A minibinder against a PaaI family thioesterase

A lone tryptophan sits on a strand in the binding site of this PaaI family thioesterase from Alphaproteobacteria, offering a broad ring and a hydrogen-bond donor. The site also includes a helix bearing a histidine and two leucines, and loops rich in charged residues. The binder is a 67-residue protein with three helices.

Target sequence: MTDATLTDAPLPDGWKAMRIGGLWDAIGPLLARRDGDSWRYGLQTDARHANPVGLIHGGTLTALLDHAMTLIALTANDKQPAVTVQMETRFLSAARPGDLLEADARLDRRTGSMMFLSCTLSVAGDEIATGSAIMKAARAQREDAR

Starting binder: MITFKTLEEGKAFVRNVVEGLKEDKDFNPYEKQEGLSDVIALVDLNLEPGLEFTDEDMQELLDELLN

Co-folded model of the target and the binder:
Amino acid sequence: MTDATLTDAPLPDGWKAMRIGGLWDAIGPLLARRDGDSWRYGLQTDARHANPVGLIHGGTLTALLDHAMTLIALTANDKQPAVTVQMETRFLSAARPGDLLEADARLDRRTGSMMFLSCTLSVAGDEIATGSAIMKAARAQREDAR
Amino acid sequence: MITFKTLEEGKAFVRNVVEGLKEDKDFNPYEKQEGLSDVIALVDLNLEPGLEFTDEDMQELLDELLN
């Protein structure tokens, strides 16, 4: 695995590479773009992400959905840990190598330590896939009642 | 949103998360490690422009969960 996964090509305007290892060493980098007081996430695709017939693999879409929802959950949990308990993915349309996948994740509801997230992946405004997740949030670092 | 003005502020935030995870009884060991990794990446993303953790910083912070 090499730092070339941060891309040899210029990043899309306004996007920066996140420094996340593991899976993202192989299929990354995971991209982030500031969006007001928060972040949007994405993935610049290429041949590494394709299935045997040349379309973006469903596993790639699922990985991006999962991580985007996780980061939004962390943000909503005062940057304290949150982990995926369960997720579902719906594959709606094809994406192709070269497409920039944009993830729009949001917190739908929180009940105690349980967080309910949804996310839409799009390419140039066209929906590619959607996901939902249930996440478990860790206690906030402070002890004050909230 | 919290923005971290120095590397030290970012690291202190992560270390406080590590302390909390060490005492947490609801997360299993894999959840603690995965959750911490994501926190480190998010804190790094939210450092003041021009600042970033080194690879060594990130690994050191991850390893502290195991001490």

All structures and changes in binding described here are computed predictions, not measurements. Each step modifies the working design, the best sequence so far.

The first step is D38N, in the binder's second helix, where Asp38 hydrogen-bonds to target His67. The edit is predicted to improve binding and is kept. Asn38 makes the same bond, so a neutral amide may suit this spot because it costs less than a carboxylate to withdraw from water.

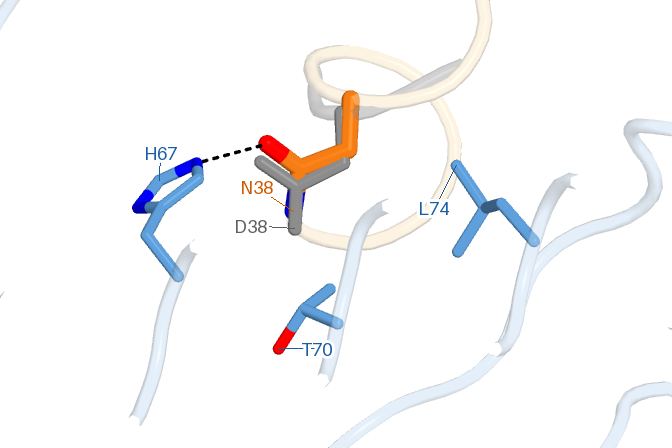
D38N beside target His67, Thr70 and Leu74, with the old side chain gray, the new one orange and target residues blue. Only one of the repeated predictions is pictured each time, with dashes for its possible hydrogen bonds; the text goes by what most predictions agree on, which may be fewer bonds.

M1E/V39R/L45V changes three nonpolar residues. Binder Met1 rests on target Asp37 and Trp39, Val39 on target Pro81, and Leu45 on target Lys16, Met18, Ala32 and Trp39. The modelled interaction gets much weaker, and the edits are dropped. The variant cannot be placed reliably on the target. A bulky charge at 39 or a shorter side chain at 45 could spoil packing, but neither is tested alone.

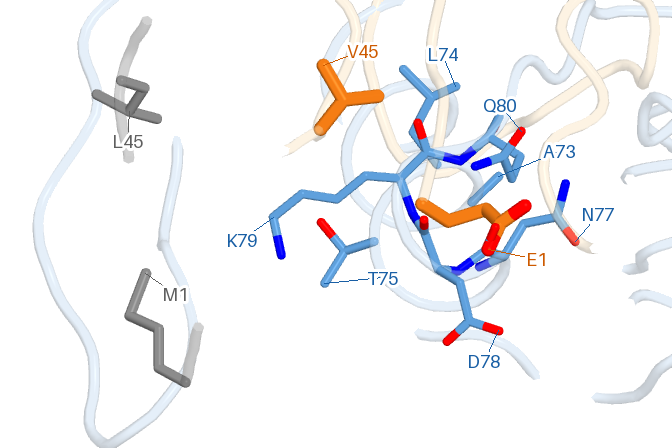
L45V and M1E overlaid on the earlier design's pose, with target Leu74, Thr75 and Lys79.

D24E lengthens a binder loop aspartate that grazes target Ala138 and Arg139. The predicted effect is strongly negative, so Asp24 stays. Glu24 lies against Arg139 and hydrogen-bonds to its backbone, while binder Glu31 loses its salt bridge to target Lys136. That loss may outweigh the local gain.

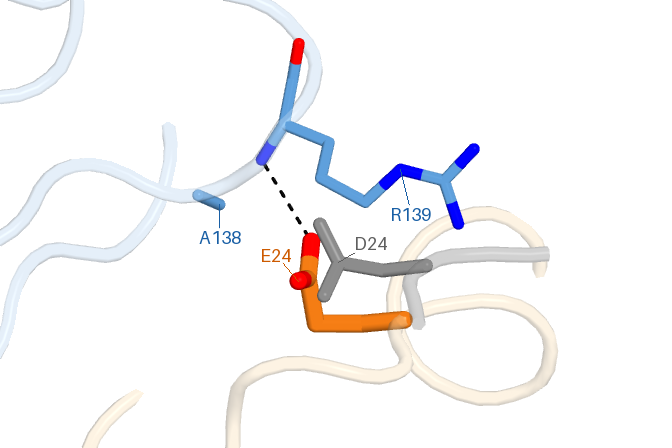
D24E with target Ala138 and Arg139.

F13H replaces a phenylalanine in the binder's first helix that leans on target Lys79. The variant is expected to be a stronger binder and becomes the working design. His13 preserves the packing and adds a hydrogen bond to the Lys79 backbone. The benefit probably comes from that bond, which a phenyl ring cannot make.

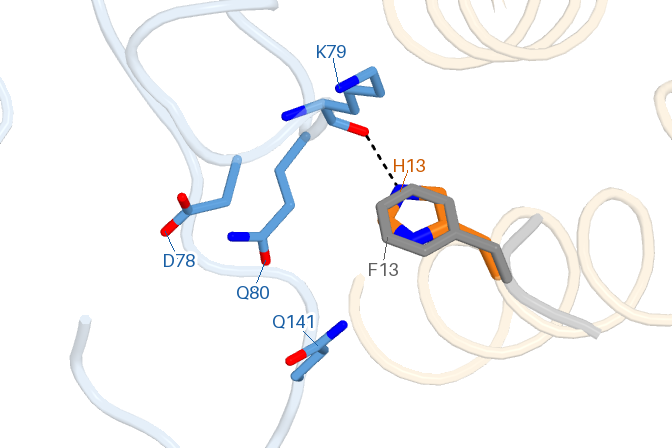
F13H with target Asp78, Lys79, Gln80 and Gln141.

In F4I/E23D/F53M, binder Phe4 starts against target Lys79, Glu23 has no lasting partner, and Phe53 bonds through its backbone to target Arg19. Predicted binding is about the same, and the edits are not adopted. Ile4 only brushes Lys79, while Met53 retains the bond, as is reasonable for a main-chain contact.

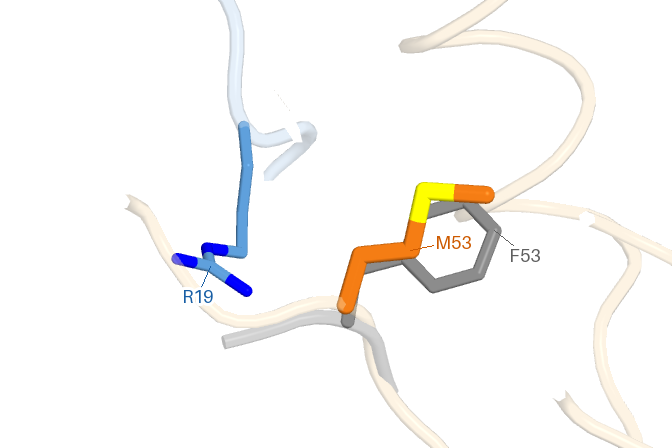
F53M with target Arg19.

M1P alters the binder's first residue, which now lies against target Asp37 and Ser38. The predicted effect is neutral, and Met1 remains. Pro1 touches only Asp37, suggesting that the Ser38 contact contributes little.

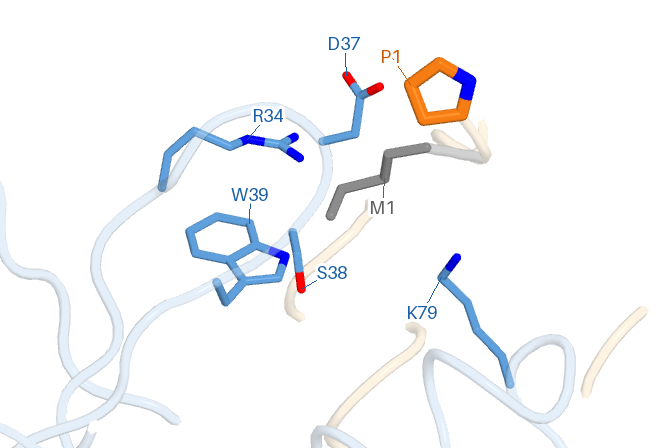
M1P with target Asp37, Ser38 and Trp39.

V17A/V39L/L42F redistributes bulk across the binder's first two helices. Val17 contacts target Gln80 and Pro81, Val39 those two and Leu74, and Leu42 target Leu74 and Lys79. The modelled interaction hardly changes, and the working design stands. Ala17 and Leu39 lose Gln80, while Phe42 adds target Thr75. Elsewhere, binder Met1 and Ile2 gain packing as Asn46 gives some up. Gains and losses may cancel on a surface that accepts several nonpolar shapes.

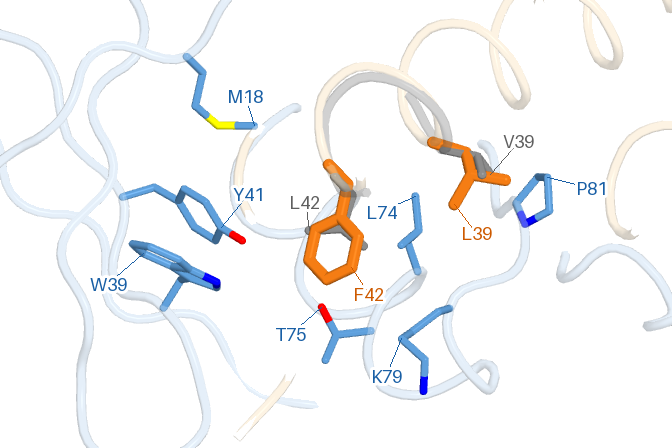
L42F and V39L with target Leu74, Thr75, Lys79 and Pro81.

Next comes M1P/I2R/L62K. Binder Met1 touches target Asp37 and Ser38, Ile2 makes a backbone hydrogen bond to target Lys79, and Leu62, in the third helix, has no steady target contact. The variant is superior by the score, and all three edits are carried forward. Pro1 holds on to Asp37, Arg2 only skims Lys79, and Lys62 stays off the target, so the contacts do not explain the gain. Since M1P alone was neutral, the other edits or the combination presumably matter.

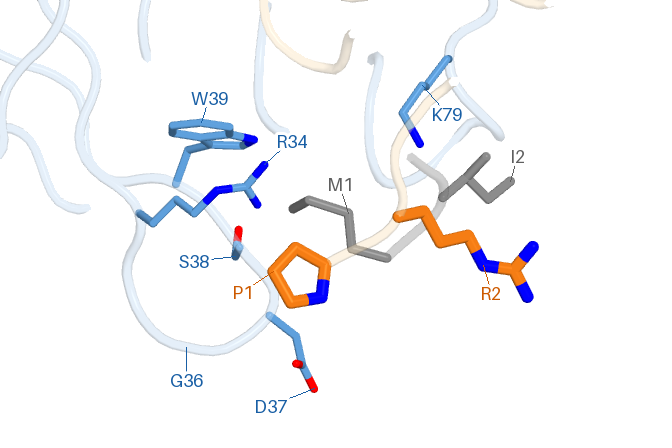
M1P and I2R with target Arg34, Asp37, Ser38 and Lys79.

N67S shortens the binder's C-terminal residue, which has no stable partner on the target. Predicted binding is essentially unchanged, and Asn67 is retained. Serine finds no partner either, which probably explains the indifference.

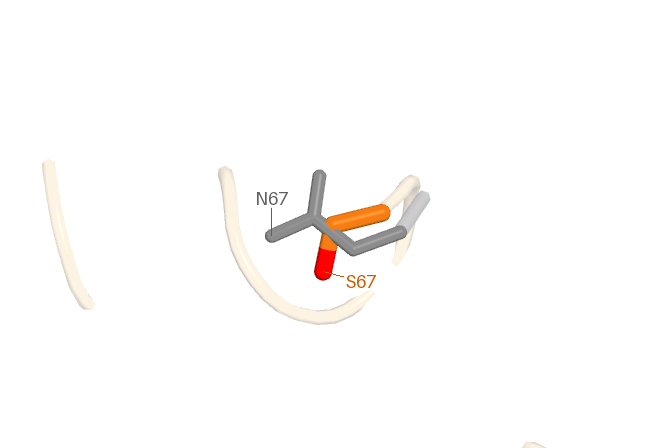
N67S, with no target residue near enough to draw.

P1R/H13Y/A41Y enlarges three binder residues. Pro1 sits on target Asp37, His13 packs and bonds with target Lys79, and Ala41 lightly touches target Met18, Arg19 and Ile20. The set is predicted to impair binding and is discarded. Arg1 leaves Asp37, and Tyr41 meets Ile20. Tyr13 still leans on Lys79 but bonds instead to target Gln80 and the Asp78 backbone. Binder Val17, Val39 and Leu42 all lose some packing, so the added bulk may unseat the helices, though no single edit can be blamed.

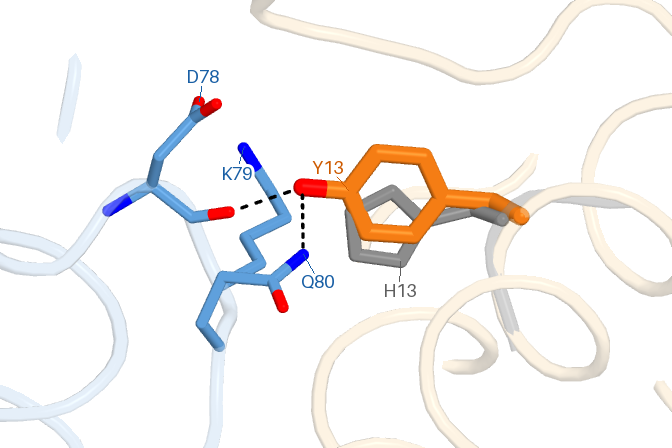
H13Y with target Asp78, Lys79 and Gln80.

D24E returns on the current working design, where binder Asp24 still grazes target Ala138 and Arg139. This time the predicted effect is neutral, and the edit is left out. Glu24 again bonds to the Arg139 backbone, but the bridge from binder Glu31 to target Lys136 survives. The earlier penalty thus seems tied to losing that bridge, and the effect of an edit can depend on the surrounding sequence.

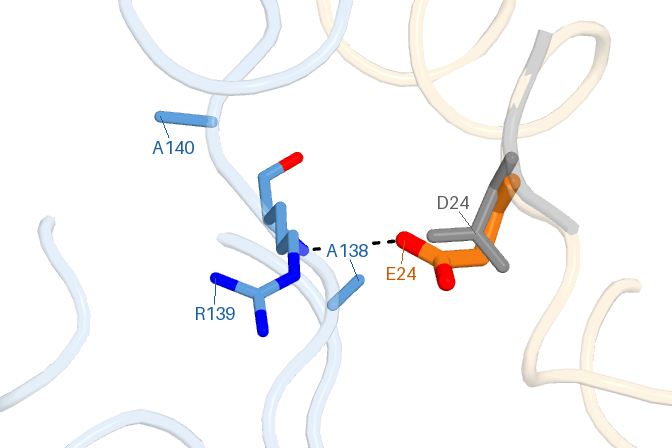
D24E with target Ala138, Arg139 and Ala140.

In F27R/E34S/A41S, the binder's loop residue Phe27 starts nestled among target Val83, Lys136, Ala137 and Ala138. Binder Glu34 just reaches Val83, and Ala41 skims target residues 18 to 20. The variant is expected to be a much weaker binder and is set aside. Arg27 keeps only Ala138, Ser34 has no steady contact, and Ser41 meets target Ile20. Binder Asp26 loses its backbone hydrogen bond to Lys136, Glu31 its salt bridge, and Val39 its contact with target Leu74. Replacing the ring with a charge is a plausible cause, although it is not isolated.

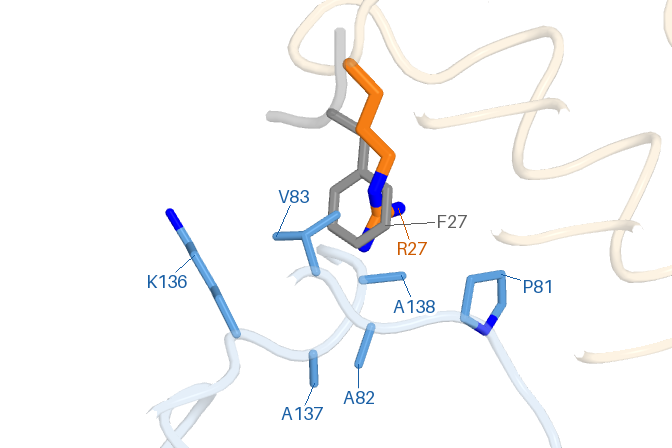
F27R with target Val83, Lys136, Ala137 and Ala138.

N16K/E31M/D55E edits each binder helix. Asn16 brushes target Gln141, Glu31 lies on target Val83 and pairs with Lys136, and Asp55 pairs with target Arg19. The modelled interaction gets weaker, and none is kept. Lys16 settles against Gln141 and Met31 retains Val83, but both salt bridges disappear, as does the bond from binder Asp26 to Lys136. The lost charge pairs probably matter. Glu55 hardly reaches Arg19 despite keeping its charge, a reminder that salt bridges also depend on geometry.

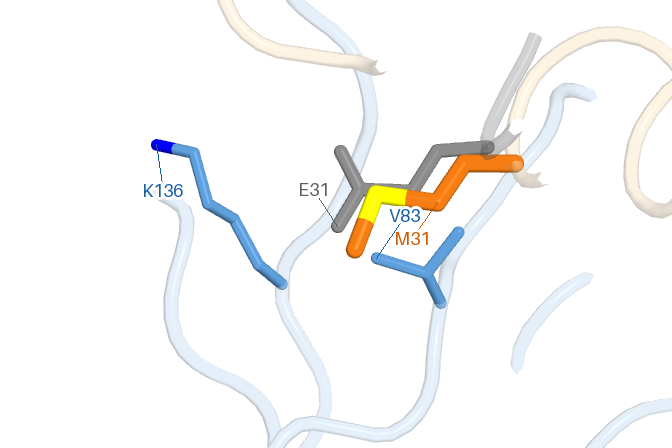
E31M with target Val83 and Lys136.

E52K reverses the charge of a binder loop glutamate that forms a salt bridge with target Arg19. Predicted binding stays about level, and Glu52 remains. Lys52 makes only glancing contact with Arg19. The bridge may be dispensable because binder Asp55 also pairs with that arginine.

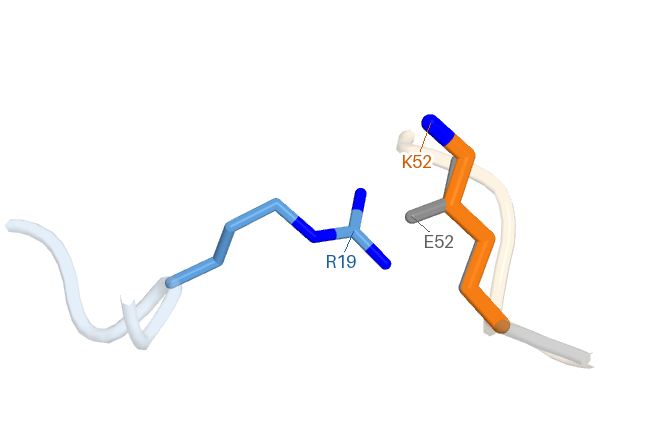
E52K with target Arg19.

L21Q puts an amide in the binder's first helix, where Leu21 rests on target Pro81. The edit is predicted to impair binding severely and is rejected. Gln21 scarcely touches Pro81 or target Ala138. At target Lys136, binder Glu31 loses its salt bridge, while Asp26 trades its backbone bond for packing and a bridge of its own. Binder Asn38 gains contact with target Leu71. A polar group probably covers the proline ring poorly, letting the neighboring loop shift.

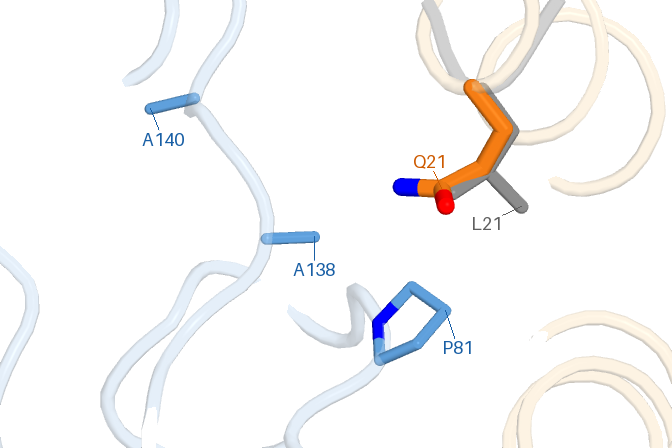
L21Q with target Pro81, Ala138 and Ala140.

H13L/F27H/F53L exchanges three binder rings. His13 packs and bonds with target Lys79, Phe27 spans target Val83 and residues 136 to 138, and Phe53 bonds through its backbone to target Arg19. The variant is far inferior by the score and is not taken up. Leu13 keeps the packing without the bond, His27 retains only Val83 and Ala138, and Leu53 preserves its bond. Binder Asp26 and Glu31 release target Lys136, with Asp26 turning to target Arg139, and binder Val17 leaves target Pro81. The changes at 13 and 27 are the likelier causes, but their shares cannot be separated.

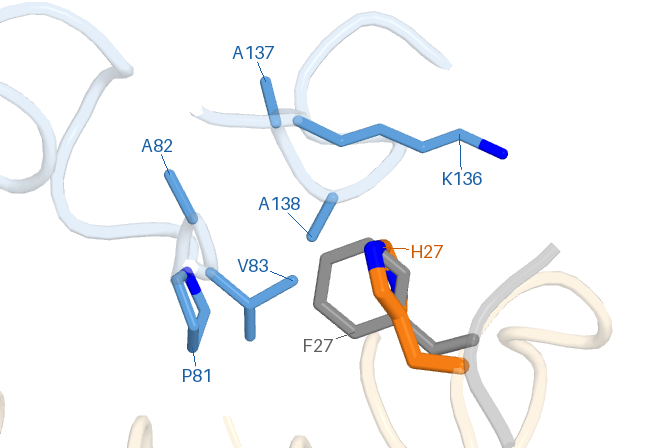
F27H with target Val83, Lys136, Ala137 and Ala138.

The best design overall carries M1P/I2R/F13H/D38N/L62K and is predicted to bind far more strongly than the start.

Final binder: PRTFKTLEEGKAHVRNVVEGLKEDKDFNPYEKQEGLSNVIALVDLNLEPGLEFTDEDMQELKDELLN

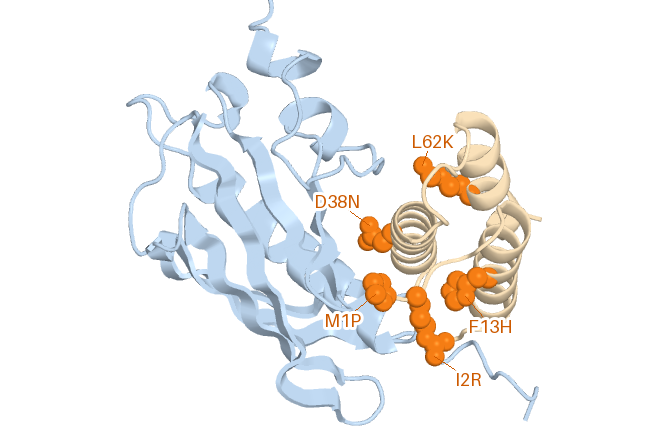
The final complex, with the target pale blue, the binder pale orange and side chains that differ from the start as orange spheres.

For this target, the predictions favor nonpolar packing bordered by well-placed polar groups. Single edits support leucine at binder position 21 against target Pro81, histidine at 13 for the target's Lys79 backbone, and a neutral amide at 38 for target His67. Combined edits suggest keeping phenylalanine at 27 on the patch around target Val83, and glutamate at 31 for target Lys136. In the model, binder positions 17, 39, 42 and 45 supply further nonpolar packing, with some freedom of size at the first three, while binder Asn46 bonds to target Trp39 and acidic residues, including Asp55, meet target Arg19. The predictions argue against polar replacements at 21 and, less certainly, at 27, against charge or excess bulk on the packed helix faces, and against new peripheral contacts that come at the cost of the links from binder Asp26 and Glu31 to target Lys136.